# Side-chain changes in a minibinder against a cupin protein

The starting design was a 63-residue, three-helix minibinder, modelled against a cupin domain-containing protein from Betaproteobacteria. All structures and binding outcomes here were predicted by computation, and none was measured experimentally.

Target sequence: MKGLEISPSEMEQYVARFNDLSPSKKSFKVENTGIPGEAYEMIAAHSVYSIMAPEGNTRKAAKPGVIGVPGLEVAIAECPPGNGPALHNHQRTVETFMCLTGQYEIVWGNNGEHSVVLEPFDLCSVPPGVYRRFKNVSQVPNAKLLVLVQGKVEDTFGDVAFDPRIATEVESRWGPEVIKNFKNIGITFGESN

Starting binder: VDDSDLDIEDEDFSDDEIEYAKKSVKVLLKKGSKALKQAIANYKAEGKSVSDLLASLIRLQII

Folding the sequences together gives this model.
Amino acid sequence: MKGLEISPSEMEQYVARFNDLSPSKKSFKVENTGIPGEAYEMIAAHSVYSIMAPEGNTRKAAKPGVIGVPGLEVAIAECPPGNGPALHNHQRTVETFMCLTGQYEIVWGNNGEHSVVLEPFDLCSVPPGVYRRFKNVSQVPNAKLLVLVQGKVEDTFGDVAFDPRIATEVESRWGPEVIKNFKNIGITFGESN
Amino acid sequence: VDDSDLDIEDEDFSDDEIEYAKKSVKVLLKKGSKALKQAIANYKAEGKSVSDLLASLIRLQII
């Protein structure tokens, strides 16, 4: 079998260069979504770089460095000390974390009651349905975490459910319409006990 | 969903960024995502621009 020939120029579509990527940092505009920026900041990590993603990825639709095959998304999270997303659930997808720099705590459980700390190159794979978050627990200012998400493309919109206690606070501060507005962009909240 | 529903007039995004997001929404709708179909229907029912939904999806940092 003769191998496929790919020129250096053709190969560039299969290369993501981290230093050429920008995270999806642009401010979330309340006028366009009905979601106050402060409410969004309660749930989001500081920076996420889309390294590779398939067409049809709508968990976030930022253009990746490489457009890959269905079933795998590759991202890098970059967080200052103490930063990470709120406790949330990937209902139908597997999410796997590998620490690249600094130290990352992986928290899990309905109340965030369990944790492990990853040193660089340590890995934690979280099954679907488990509430989890990650947090930079080192003093490295821009600690990097490799994030892999595996699942069907059709499971990328509406897959994530955040901690219901956050929904209670958002509702108390801004009313129930903001909860509906989150759902309309694919961000849901779990059920309270 | 018409192509015109997905036209973004936001100067923050390049043509390539917009095209990837439009194609990704179309792929997911073709695969039958009920949640995305419902979100688009809700935007239309509320008189909101579906392009604003698309712009929001580009800005998300949820993983």
């Amino acid at each position: 079998m003769k191998g496929l020939e790919i020129s250096p120029s053709e190969m560039e579509q299969y290369v993501a260069r981290f230093n050429d990527l920008s995270p999806s940092k642009k401010s979330f505009k309340v006028e366009n979504t009905g979601i106050p920026g402060e409410a969004y900041e309660m749930i989001a990590a500081h920076s996420v770089y889309s390294i590779m993603a398939p067409e049809g990825n709508t968990r976030k639709a930022a253009k990746p460095g490489v457009i890959g095959v269905p079933g795998l998304e590759v991202a890098i999270a970059e967080c200052p000390p103490g930063n990470g997303p709120a406790l949330h659930n990937h209902q139908r997808t597997v999410e796997t974390f590998m620490c690249l720099t600094g130290q990352y705590e992986i928290v899990w459980g309905n109340n965030g009651e369990h944790s492990v700390v990853l040193e660089p190159f340590d890995l934690c794979s979280v099954p679907p349905g488990v509430y989890r978050r990650f947090k930079n627990v080192s003093q490295v200012p821009n600690a990097k975490l490799l994030v892999l998400v595996q699942g069907k493309v059709e499971d990328t919109f509406g897959d994530v459910a955040f901690d219901p206690r956050i929904a209670t606070e958002v509702e108390s501060r801004w009313g129930p319409e903001v909860i509906k507005n989150f759902k309309n962009i694919g961000i849901t909240f779990g059920e309270s006990n | 969903v018409d192509d015109s529903d997905l036209d973004i007039e936001d100067e923050d995004f390049s043509d390539d960024e917009i095209e990837y997001a439009k194609k990704s929404v179309k792929v997911l709708l073709k695969k039958g995502s009920k949640a995305l179909k419902q979100a688009i229907a809700n935007y239309k029912a509320e008189g909101k621009s579906v392009s604003d939904l698309l712009a929001s999806l580009i800005r998300l940092q949820i993983i």

Helix 1 lay along a target loop, with Tyr20 hydrogen-bonded to the backbone of target Pro54 and nestled against target Ala61 to Pro64. Helices 2 and 3 covered target Phe157, Asn184 and Ile185. The tail, Leu60 to Ile63, reached hydrophobic target residues including Phe28, Phe134 and Phe162. Throughout, residues belong to the binder unless marked as the target's, and the incumbent is the best design so far.

## Candidate 1

Against the starting design, p.Asp16Trp + p.Ser24Tyr ranked far lower. In helix 1, Asp16 had rested on target Lys63, and Ser24 had hydrogen-bonded to the backbone of target Gly56. The candidate could not be placed reliably, so crowding of this loop by the rings is only an inference.

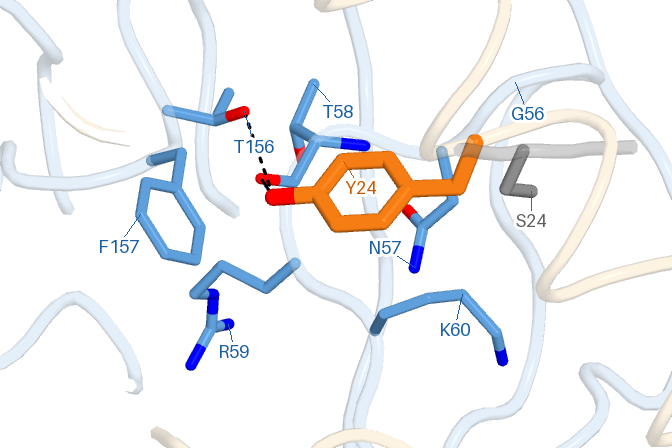
p.Ser24Tyr near target Gly56 and Thr58, with the old side chain gray, the new one orange and target residues blue. The close-ups each come from a single predicted structure, whose polar contacts are dashed; the text counts only contacts that most of the models share.

## Candidate 2

A large predicted loss followed p.Lys48Glu + p.Arg59Phe. Loop residue 48 gave up its hydrogen bond to target Asn181, while Phe59 in helix 3 lay on target Phe28 as arginine had. Leu60 lost contact with target Phe28. Removing a positive charge near target Lys29 apparently did not compensate.

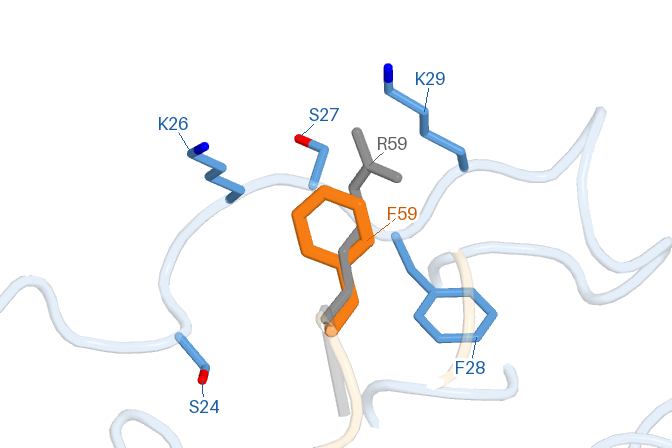
p.Arg59Phe beside target Phe28 and Lys29.

## Candidate 3

The pair p.Val27Tyr + p.Leu60Tyr was inferior by the score. In helix 1, Tyr27 traded target Glu55 for target Val153, and the salt bridge from Lys23 to that glutamate disappeared. Leu60 had fitted against target Phe28 and Lys60, whereas tyrosine only grazed the surface, perhaps because its hydroxyl suited the hydrophobic surroundings poorly.

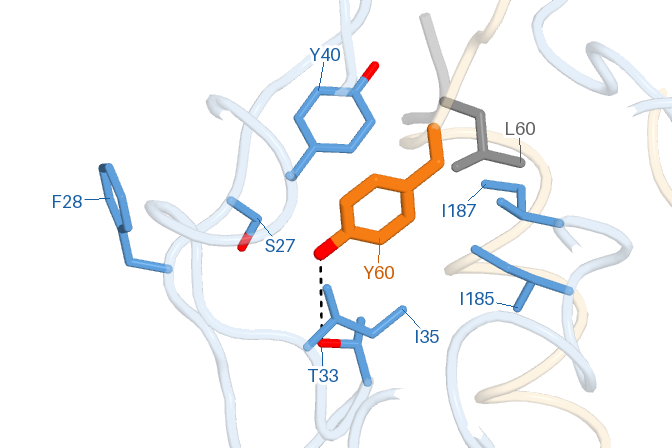
p.Leu60Tyr with target Phe28, Tyr40 and Ile185.

## Candidate 4

With p.Ser56Ala + p.Ile58Met, the design ranked higher and became the incumbent. Both helix 3 positions kept their partners: residue 56 brushed target Phe28, Thr33 and Ile185, and residue 58 met target Ala61. Gains and losses elsewhere left no clear explanation in the contacts. Both new residues favor helices more than their predecessors, which may have helped.

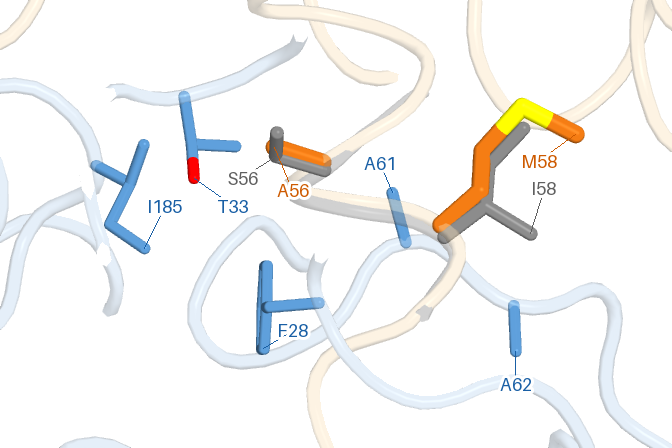
p.Ser56Ala + p.Ile58Met with target Phe28, Ala61 and Ile185.

## Candidate 5

Together, p.Leu36Gln + p.Ala56Phe were predicted to impair binding greatly. Phe56 made fuller contact than alanine, reaching target Phe28, Thr33, Tyr40 and Ile185. Gln36 in helix 2 still met target Phe157, but set a polar amide against the ring. Either that mismatch or the bulk at 56 could have been responsible.

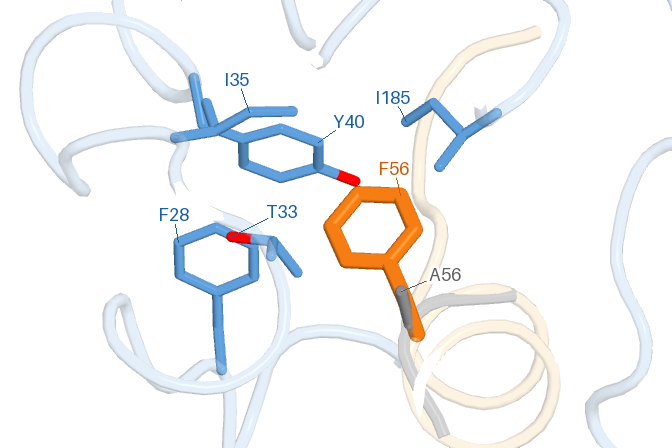
p.Ala56Phe among target Phe28, Thr33, Tyr40 and Ile185.

## Candidate 6

The candidate carrying p.Glu46Val + p.Met58Phe ranked lower. Valine removed helix 2's salt bridge to target Lys180, along with a possible repulsion from target Glu177. Residue 58 moved from target Ala61 to target Thr58, and Tyr20 also lost touch with that alanine. These losses may have outweighed new salt bridges to target Lys29.

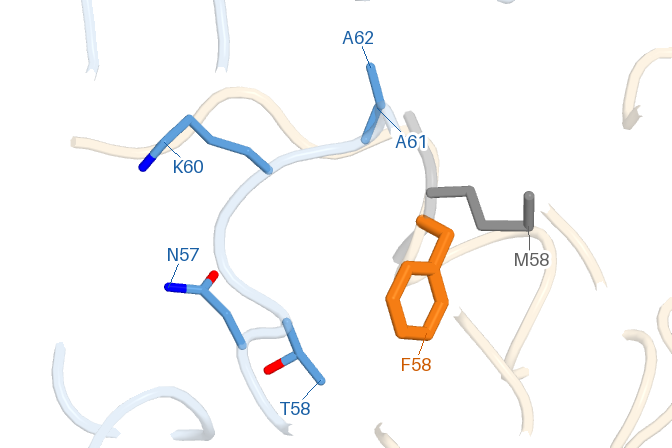
p.Met58Phe near target Thr58 and Ala61.

## Candidate 7

The substitutions p.Asp52Leu + p.Arg59Ile gave a predicted loss. In helix 3, residue 52 remained at the fringe of target Asn32, while Ile59 settled on target Lys25 and Phe28, where arginine had made only glancing contacts. The cost may have arisen elsewhere, as Lys48 lost its hydrogen bond to target Asn181.

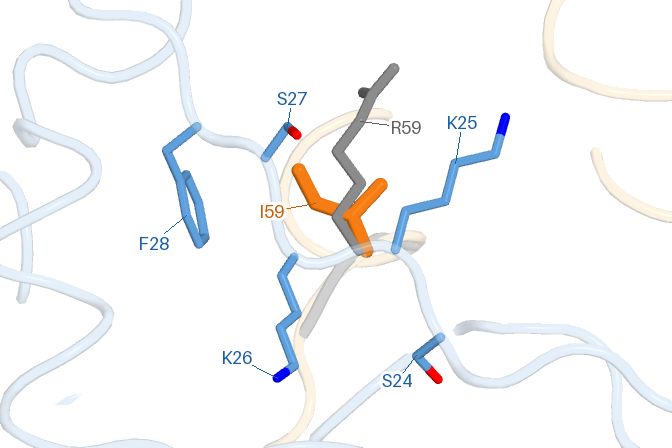
p.Arg59Ile beside target Lys25 and Phe28.

## Candidate 8

By the score, p.Lys31Asp + p.Leu60Phe was far inferior. Lys31 in helix 1 had lain along target Val153 and Glu154, and aspartate instead put a negative charge beside that glutamate. Phe60 spread over target Phe28, Ile35, Tyr40 and Ile185, but Ile62 left target Val160. Repulsion and a disturbed tail were both plausible causes.

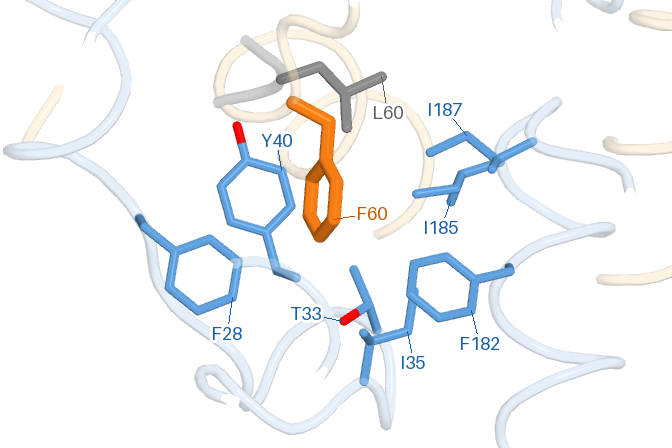
p.Leu60Phe among target Phe28, Ile35, Tyr40 and Ile185.

## Candidate 9

Introducing p.Ser33His + p.Ala39Ser produced a predicted gain, and both were carried forward. Loop residue Ser33 had only skimmed target Phe157, whereas histidine lay against it and hydrogen-bonded to the backbone of target Glu154. In helix 2, Ser39 exchanged alanine's contact with target Phe157 for a hydrogen bond to the backbone of target Asn184. Either new bond could have helped.

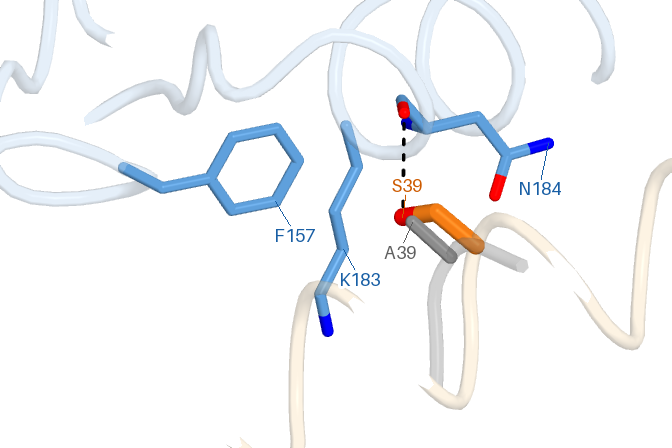
p.Ala39Ser with target Phe157, Lys183 and Asn184.

## Candidate 10

The ranking was essentially unchanged by p.Asp52Ala + p.Ile62Met, so the incumbent stayed. Ala52 still touched target Asn32, suggesting that the carboxylate mattered little. In the tail, Met62 kept target Phe162 and Ile187 while swapping target Val160 for target Tyr40, consistent with one hydrophobic chain standing in for another.

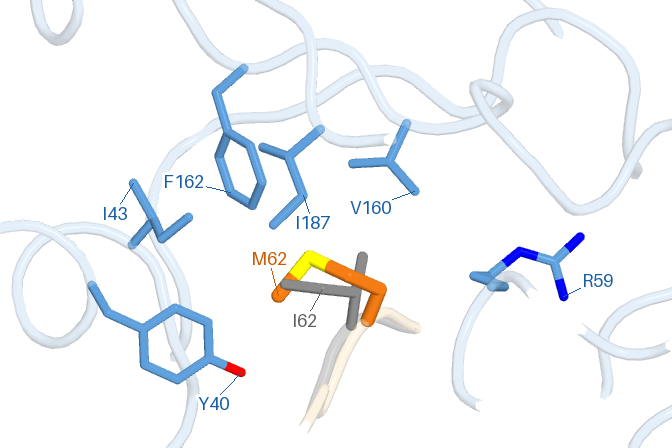
p.Ile62Met among target Tyr40, Val160, Phe162 and Ile187.

## Candidate 11

Combining p.Asn42His + p.Ala56Leu was predicted to impair binding. In helix 2, His42 lost asparagine's hydrogen bond to target Asn184 and leaned on target Lys180, whose salt bridge with Glu46 vanished. Leu56 extended beyond target Phe28 to target Thr33 and Ile185, apparently without making up for those polar losses.

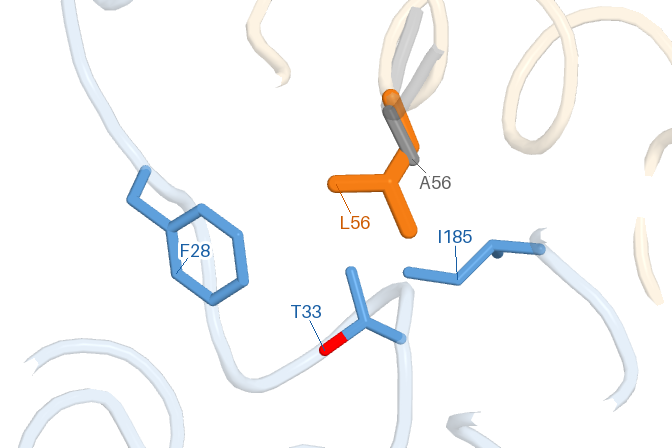
p.Ala56Leu near target Phe28, Thr33 and Ile185.

## Candidate 12

With p.Tyr20Phe + p.Leu36Tyr, the design ranked far lower. No dependable placement emerged, so its contacts were unknown. Phenylalanine lacks the hydroxyl that presumably linked Tyr20 to the backbone of target Pro54, and tyrosine may have been too large for leucine's place against target Phe157.

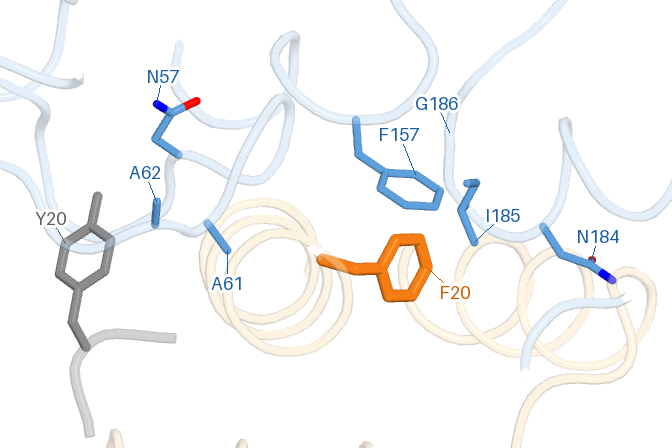
p.Tyr20Phe, overlaid on the earlier design's pose, with target Asn57, Ala61 and Ala62.

## Candidate 13

The combination p.Lys23Arg + p.Gln61Asn was superior by the score and took over as incumbent. Arg23 in helix 1 formed a salt bridge with target Glu55, which lysine by then merely touched. In the tail, Asn61 kept glutamine's hydrogen bonds and added others to target Tyr40 and the backbone of target Ala45. The shorter amide seemed to fit this polar niche, though its effect was not isolated.

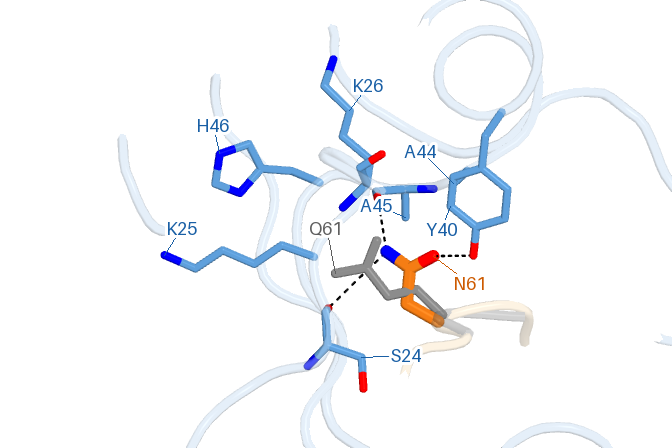
p.Gln61Asn among target Ser24, Tyr40 and Ala45.

## Candidate 14

The result of p.Ala56Met + p.Arg59Tyr was roughly a tie, and neither was kept. Both positions retained target Phe28 and Val30 and added target Tyr40, with Met56 also reaching target Thr33 and Ile185. Meanwhile, the Leu60 backbone lost its hydrogen bond to target Ser24. Such losses may have offset the broader packing.

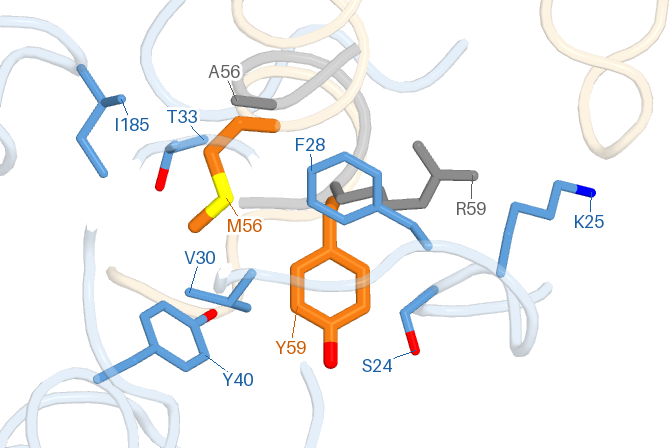
p.Ala56Met + p.Arg59Tyr with target Phe28, Val30 and Tyr40.

## Candidate 15

A predicted loss came with p.His33Asn + p.Asn61Gln. Asn33 preserved the hydrogen bonds to the backbones of target Glu154 and Phe157, but lacked histidine's packing there. Restoring Gln61 removed the side-chain bonds to target Ser24, Tyr40 and Ala45. Both the ring and the shorter amide may therefore have contributed.

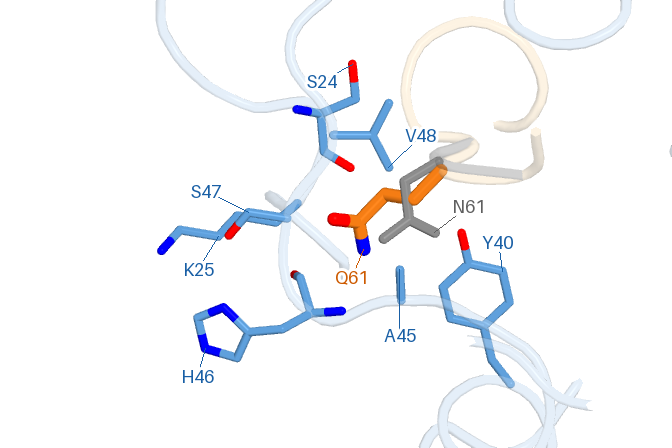
p.Asn61Gln near target Ser24, Tyr40, Ala45 and Val48.

## Candidate 16

Relative to the incumbent, p.Lys31Tyr + p.Leu36Ile ranked lower. Tyr31 stayed on target Glu154 but left target Val153, and offered no complementary charge. Ile36 still met target Phe157, although its branching near the backbone may have suited helix 2 less well.

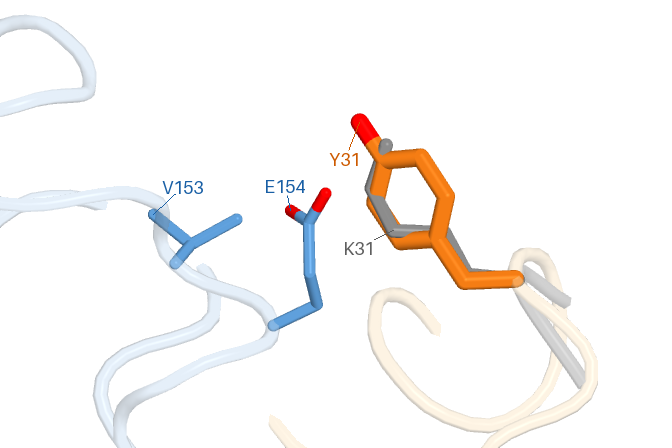
p.Lys31Tyr beside target Val153 and Glu154.

## Candidate 17

For p.Tyr20Gln + p.Tyr43Lys, the predicted loss was large. Of tyrosine's broad footprint, Gln20 retained only target Lys63 and Ile67, and the hydrogen bond to target Pro54 was gone. Lys43 in helix 2 abandoned target Asn184 and scarcely reached target Asn32. Flexible polar chains probably could not replace the flat rings.

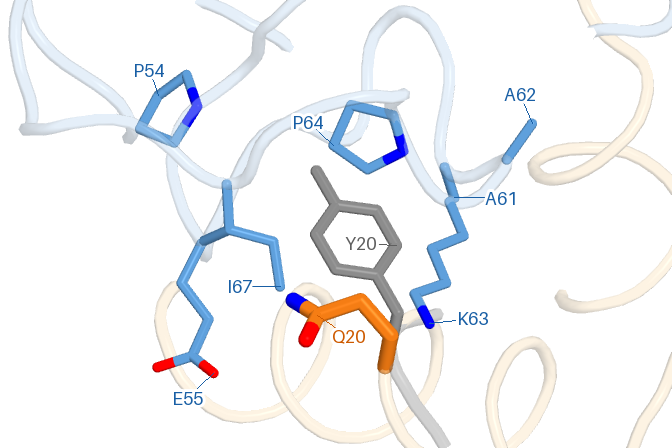
p.Tyr20Gln with target Pro54, Lys63 and Ile67.

## Candidate 18

The pairing p.Glu17Ala + p.Leu36Phe was markedly inferior by the score. Glu17 in helix 1 had rested on target Lys63, and Leu36 on target Phe157. The new pose was too uncertain to interpret. As in candidate 12, a ring at 36 may have crowded the site, but neither was tested alone.

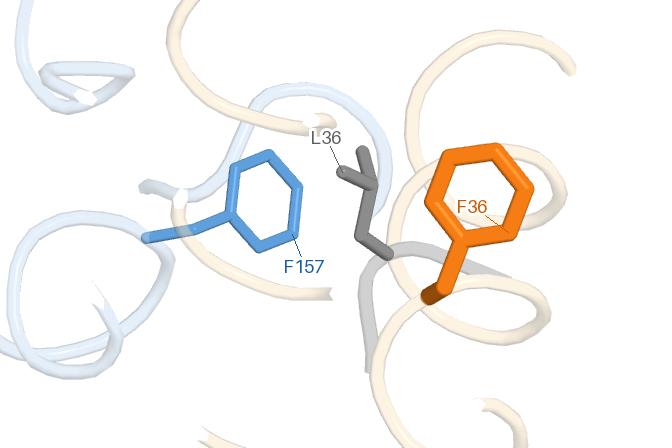
p.Leu36Phe, overlaid on the earlier design's pose, beside target Phe157.

## The resulting design

Candidate 13 was the best overall, ranking far higher than the start with a confidently predicted interface. It carried p.Lys23Arg + p.Ser33His + p.Ala39Ser + p.Ser56Ala + p.Ile58Met + p.Gln61Asn.

Final binder: VDDSDLDIEDEDFSDDEIEYAKRSVKVLLKKGHKALKQSIANYKAEGKSVSDLLAALMRLNII

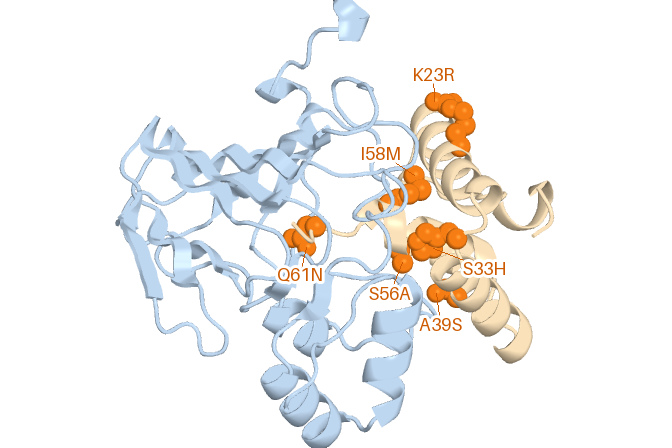
The final complex, with the target pale blue, the binder pale orange and side chains that differ from the start as orange spheres.

## What this target wants

Because substitutions came in pairs, preferences at single positions remain inferences. The predictions favored keeping the hydrophobic framework: tyrosine at 20 on the target loop from Pro54 to Ile67, leucine at 36 on target Phe157, and an aliphatic tail at 60, 62 and 63, with methionine tolerated at 62.

Around it, they favored side chains that hydrogen-bond to the target backbone, namely histidine at 33, serine at 39 and asparagine at 61. They also favored positive residues at 23 and 31 facing target Glu55 and Glu154, glutamate at 46 facing target Lys180, and helix-friendly alanine and methionine at 56 and 58.

The changes to avoid, on these predictions, were replacing Tyr20 or Leu36, placing an acid beside target Glu154, and putting aromatic rings at 24 or 60. Larger side chains at 56 touched more of the target, yet no candidate carrying one outranked its alanine-bearing incumbent.